A nanobody and a YceI-like protein, edit by edit

The target was a lipid/polyisoprenoid-binding YceI-like domain-containing protein from Sphingobacteriaceae.

Target sequence: MIKKTTLALLLLLLATAPVFAQQHYRLDVKKSKLLWKVATIGNHNGYLLFNDGRMDVTDKGEPITGYFTMDMKSIRSQDGSTAADRAKVDKEITTPGFFDTEAYPTATMEVKQITPTGNAGVYRIKGNLTIKGISNPVELSATIGKNGDTITAKADAGIDRSKWRIDFHEEKKGWDPVATLKDNLISNDIAVTLDLTFTKQ

Starting nanobody, numbered sequentially along its chain: EVQLVESGGGVVQPGGSLRLSCAASGSIFNIKGMYWYRQAAGIERELIATISSDDTPKYVDSVKGRFTISRDNSENTMYLQMNSLRAEDTGLYYCAALKVEGGRLYDYWGQGTLVTVSS

All structures and changes in binding described here were predicted, not measured.

The first step gave the binder valine in place of Tyr35 and serine in place of Asp107. Predicted binding strength was far lower than for the starting design, which remained the running best. In the binder's CDR3 loop, Asp107 had formed a salt bridge with target Arg54, while Tyr35 in CDR1 had grazed the same arginine. The variant could not be placed reliably on the target. Losing the charge pair was a plausible cause, though the valine may have contributed.

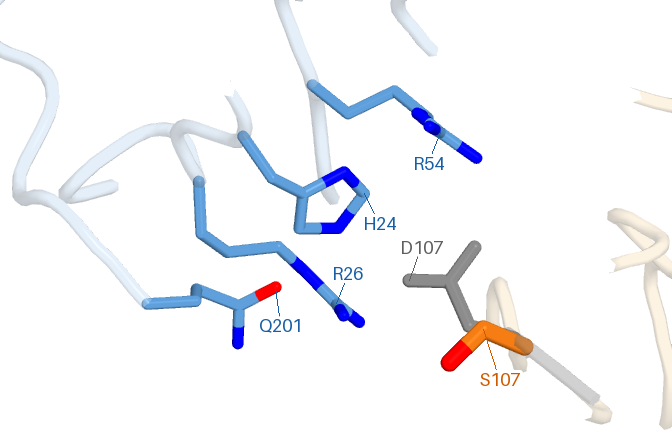
Serine (orange) in place of binder Asp107 (gray), laid onto the earlier pose, with target His24, Arg26 and Arg54 in blue. Each close-up shows one of several predicted models, with close polar atoms joined by dashes; the description keeps to bonds found in a majority of the models.

Next came glycine in place of Asn30 and arginine in place of Gly103. With these edits, predicted binding fell, and neither was kept. Asn30 in CDR1 had made no consistent contact, but the backbone of Gly103 in CDR3 had hydrogen-bonded to target Thr69. A long side chain may have disturbed that arrangement, although the new model was too uncertain to tell.

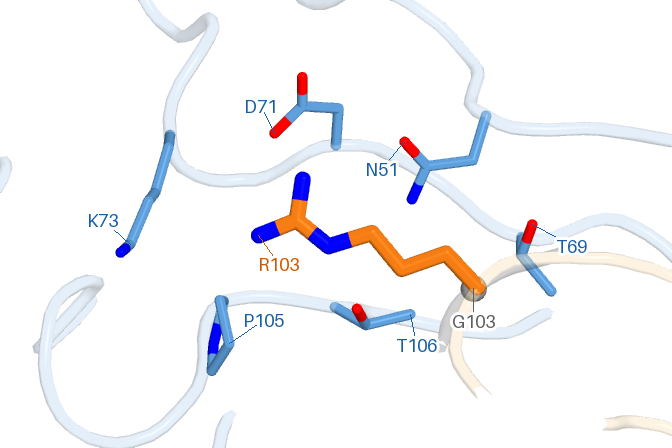
Arginine in place of binder Gly103, with target Asn51, Thr69 and Asp71.

In the variant with leucine in place of Lys32 and proline in place of Gly103, predicted recognition of the target was far poorer than in the running best. Lys32 in CDR1 had rested against target Tyr67. Proline restricts the backbone and lacks an amide hydrogen, so it may have been a poor fit beside target Thr69. No dependable pose emerged, and the two effects could not be separated.

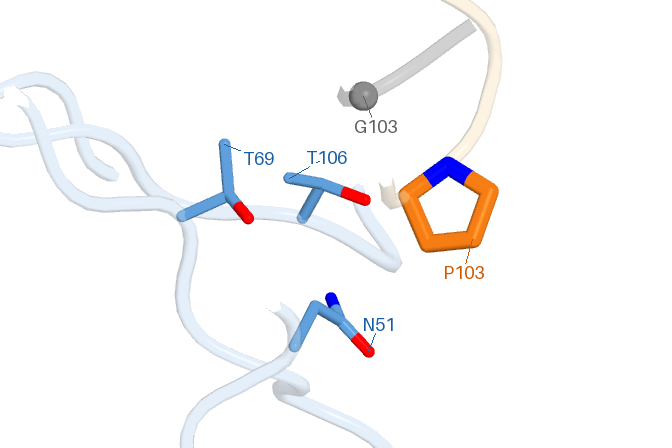
Proline in place of binder Gly103, with target Asn51, Thr69 and Thr106.

Given only lysine in place of Leu105, the binder was expected to bind far worse, and its position became uncertain. This CDR3 leucine had nestled against target Asp52, Gly53, Arg54 and Tyr67, with backbone hydrogen bonds to Arg26 and Asp52. Lysine probably suffered from bringing a positive charge into a snug site near the target's arginines. Leucine stayed.

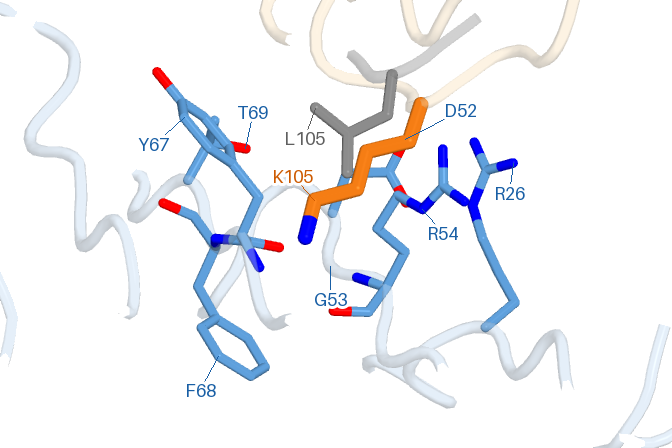
Lysine in place of binder Leu105, laid onto the earlier pose, with target Arg26, Asp52, Gly53, Arg54 and Tyr67.

The following step put serine in place of Gly33 and arginine in place of Lys58. Modelled in complex with the target, this variant was seemingly a stronger binder. Where glycine had made no lasting contact, Ser33 in CDR1 hydrogen-bonded to target Glu110. In CDR2, Lys58 had touched target Lys112 and bonded to its backbone, whereas Arg58 bonded to the backbone of target Ile64. Binder Ser53 also gained hydrogen bonds to Glu110, and binder Thr56 settled against Lys112. Hydroxyl groups suit a carboxylate, which may have helped, but neither edit could be credited alone. Both entered the new running best.

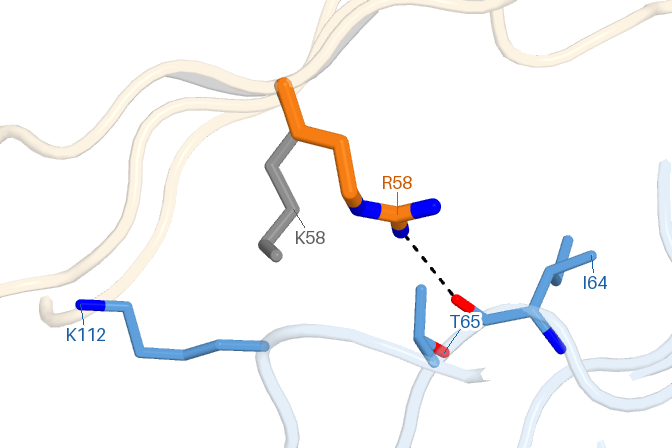
Arginine in place of binder Lys58, with the old binder laid onto the new pose beside target Ile64, Thr65 and Lys112.

For glutamate in place of Asp107, predicted binding strength was higher than for the running best. Glu107 kept the salt bridge with target Arg54 and added a hydrogen bond to target His24. Its extra methylene apparently let the same charge reach both partners. Elsewhere, binder Glu46 met target Asp59, and binder Arg58 leaned on target Lys112. The edit was carried forward.

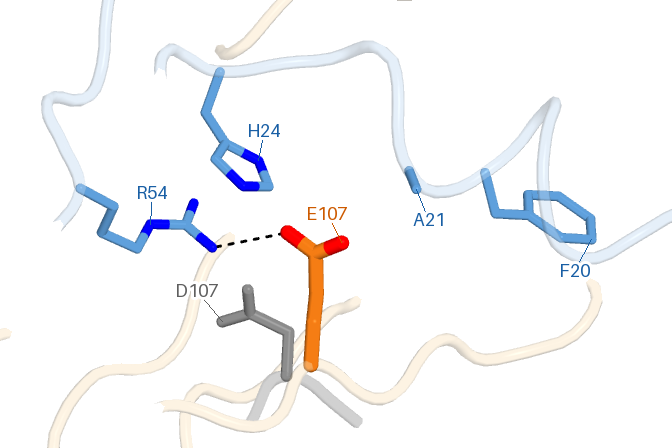
Glutamate in place of binder Asp107, with target His24 and Arg54.

With asparagine in place of Lys32 and histidine in place of Ser52, predicted binding fell sharply. Asn32 still lay against target Tyr67, while His52 in CDR2 kept serine's contact with target Lys112 and added packing and a hydrogen bond with Glu110. However, the whole binder shifted, gaining some contacts but losing those from its Tyr35, Tyr37 and Glu44 to target Arg54, Gln23 and Lys200, respectively. That rearrangement may have outweighed the local gains, and the pair was dropped.

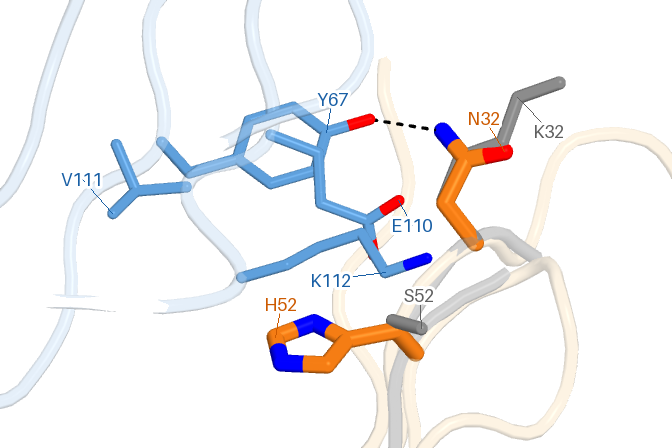
Histidine in place of binder Ser52 and asparagine in place of Lys32, with the old binder laid onto the new pose beside target Tyr67, Glu110 and Lys112.

In the variant with leucine in place of both Lys32 and Ser33, computed recognition was far poorer than in the running best, and no trustworthy pose was found. Leucine could not reproduce serine's side-chain hydrogen bond to target Glu110. Its bulk, or altered packing against target Tyr67 from binder position 32, might equally have mattered.

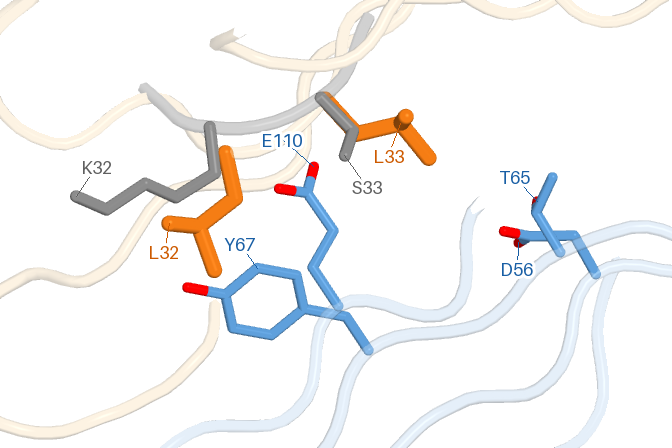
Leucine in place of binder Lys32 and Ser33, laid onto the earlier pose, with target Tyr67 and Glu110.

Given asparagine in place of Arg104, the binder was expected to bind far worse. This CDR3 arginine had only brushed target Asp52, and asparagine similarly skimmed Asn51 and Asp52. Farther away, binder Arg58 gained a hydrogen bond to the backbone of target Ile114, while packing against target Gln23, Asp59 and Thr65 was lost. The local contacts did not explain so large a drop. Arginine stayed.

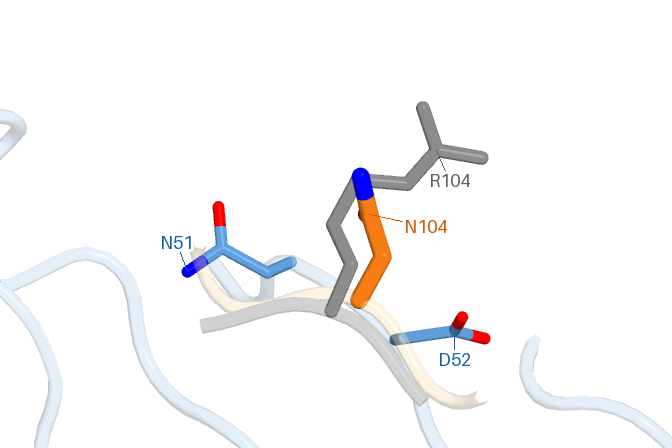
Asparagine in place of binder Arg104, with the old binder laid onto the new pose beside target Asn51 and Asp52.

The variant with serine in place of Thr50, modelled with the target, was seemingly a much weaker binder and was set aside. Removing a methyl group from this CDR2 residue ended a faint contact with target Thr65, and links elsewhere to target Glu110, Gln23 and Lys200 disappeared. Threonine may have supported the binder's local shape, since its own contact hardly accounted for the result.

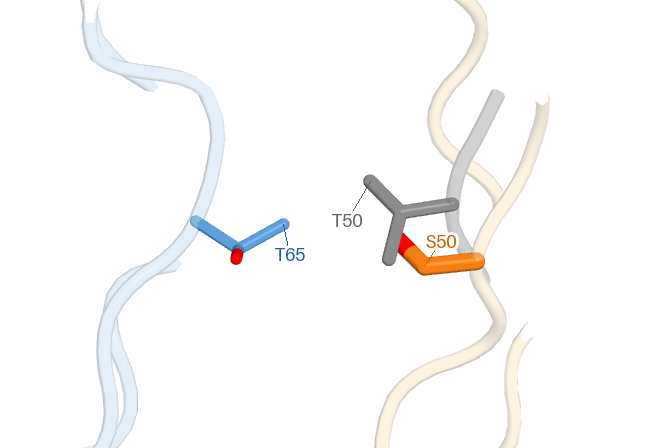
Serine in place of binder Thr50, with target Thr65.

For glutamate in place of Tyr35, predicted binding strength was far lower than for the running best. Tyrosine had lain against target Arg54, and glutamate formed a salt bridge with it instead, amid gains and losses elsewhere. The broad aromatic ring apparently served better than another negative charge, perhaps because binder Glu107 already paired with that arginine.

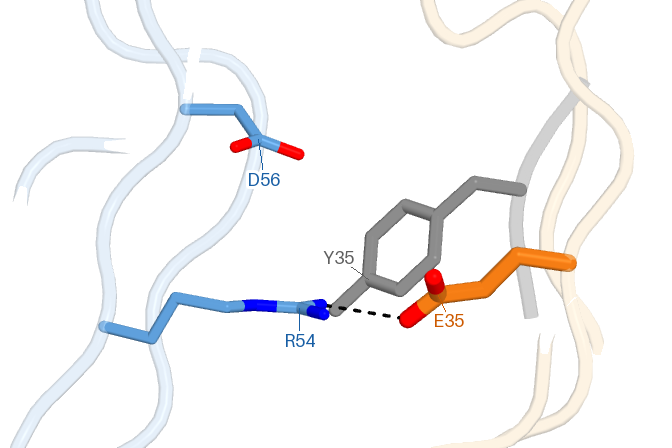
Glutamate in place of binder Tyr35, with target Arg54 and Asp56.

Another step put phenylalanine in place of Tyr59 and glutamate in place of Gly103. With both present, predicted binding fell steeply, leaving no reliable pose. Tyr59 in CDR2 had only grazed target Ile64. Losing glycine's flexibility beside target Thr69 was again a possible cause, though the missing tyrosine hydroxyl could not be ruled out.

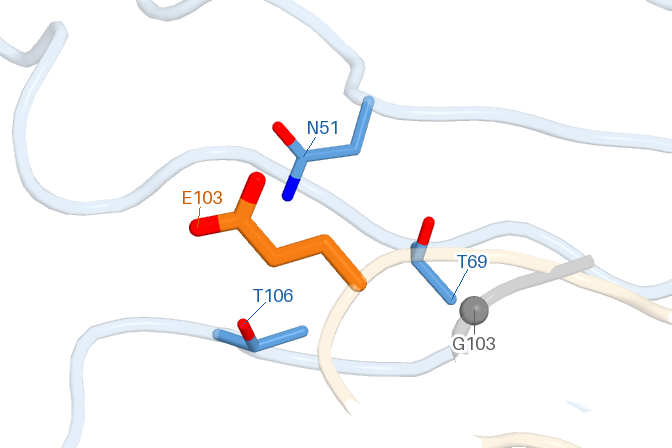
Glutamate in place of binder Gly103, with target Asn51, Thr69 and Thr106.

In the variant with serine in place of Thr50 and tyrosine in place of Asp54, predicted recognition was far poorer than in the running best, and the pose was uncertain. Asp54 in CDR2 had made a salt bridge with target Lys112, which neutral tyrosine could not replace. Because the serine edit had fared so poorly alone, the cost of losing that bridge remained unknown.

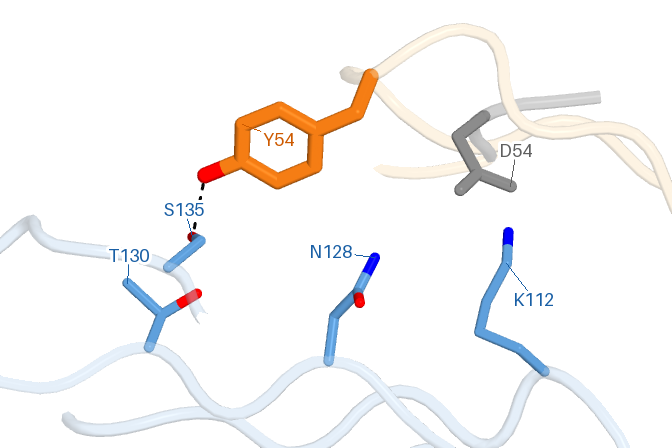
Tyrosine in place of binder Asp54, with target Lys112 and Asn128.

Given alanine in place of Gly103 and proline in place of Leu105, the binder was expected to bind far worse, so the running best stood. No convincing complex emerged. Both original residues had hydrogen-bonded to the target through their backbones. Proline could have distorted that stretch while sacrificing leucine's fit against target Arg54 and Tyr67, though alanine may have shared the blame.

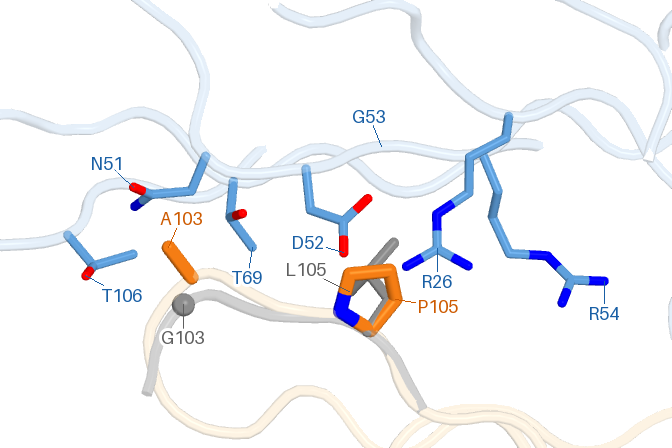
Proline in place of binder Leu105 and alanine in place of Gly103, laid onto the earlier pose, with target Arg26, Asp52, Arg54 and Thr69.

The next step put leucine in place of Ser52 and serine in place of Thr56. Modelled with the target, this variant was seemingly a stronger binder and became the running best. Leu52 lay against both target Glu110 and Lys112, where serine had packed only against Lys112, while Ser56 kept just a trace of threonine's contact with that lysine. Binder Tyr37 traded its contact with target Gln23 for a hydrogen bond to Asp56. Binder Ser33 lost its bond to Glu110, and binder Glu44 its salt bridge to target Lys200, so neither appeared essential. Leucine may have helped by covering the hydrocarbon stems of the charged side chains, but it was not tested alone.

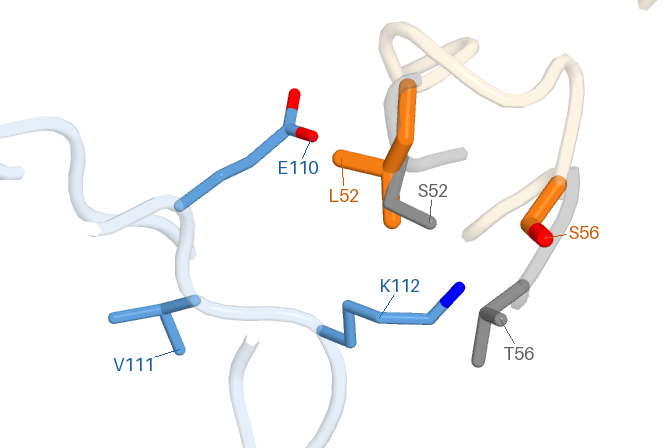
Leucine in place of binder Ser52 and serine in place of Thr56, with target Glu110, Val111 and Lys112.

That variant was the best overall, carrying Ser33, Leu52, Ser56, Arg58 and Glu107. It was predicted to bind far better than the start, with a confidently modelled interface.

Final sequence: EVQLVESGGGVVQPGGSLRLSCAASGSIFNIKSMYWYRQAAGIERELIATILSDDSPRYVDSVKGRFTISRDNSENTMYLQMNSLRAEDTGLYYCAALKVEGGRLYEYWGQGTLVTVSS

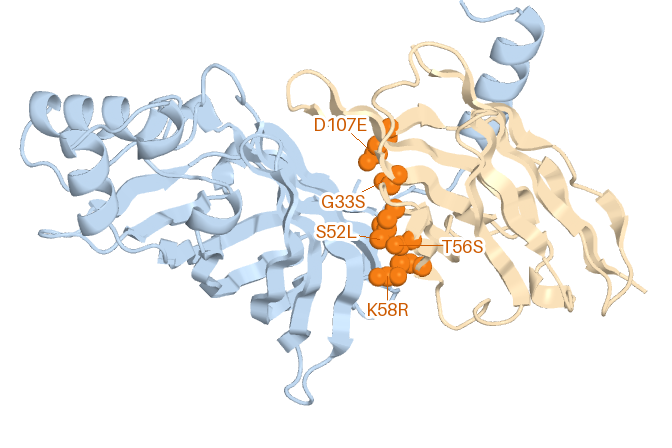
The whole final complex, with the target pale blue, the binder pale orange and side chains that differ from the start as orange spheres.

Against this target, the predictions favored a CDR3 held to the strands by backbone hydrogen bonds, with leucine at binder position 105 and probably glycine at 103, although that glycine was only replaced in paired edits. At 107, they favored an acid long enough to reach target His24 as well as Arg54. Binder Tyr35 supplied an aromatic surface for Arg54, and binder Lys32, Leu98 and Val100 gathered around target Tyr67. Around target Glu110 and Lys112, the preferred binder combined nonpolar Leu52, hydrogen-bonding Ser53 and Arg58, and acidic Asp54.

The predictions also favored keeping binder Thr50 and Arg104 despite their sparse contacts. The clearest edits to avoid were serine at 50, asparagine at 104, lysine at 105 and glutamate at 35, where even a new salt bridge did not make up for the lost ring.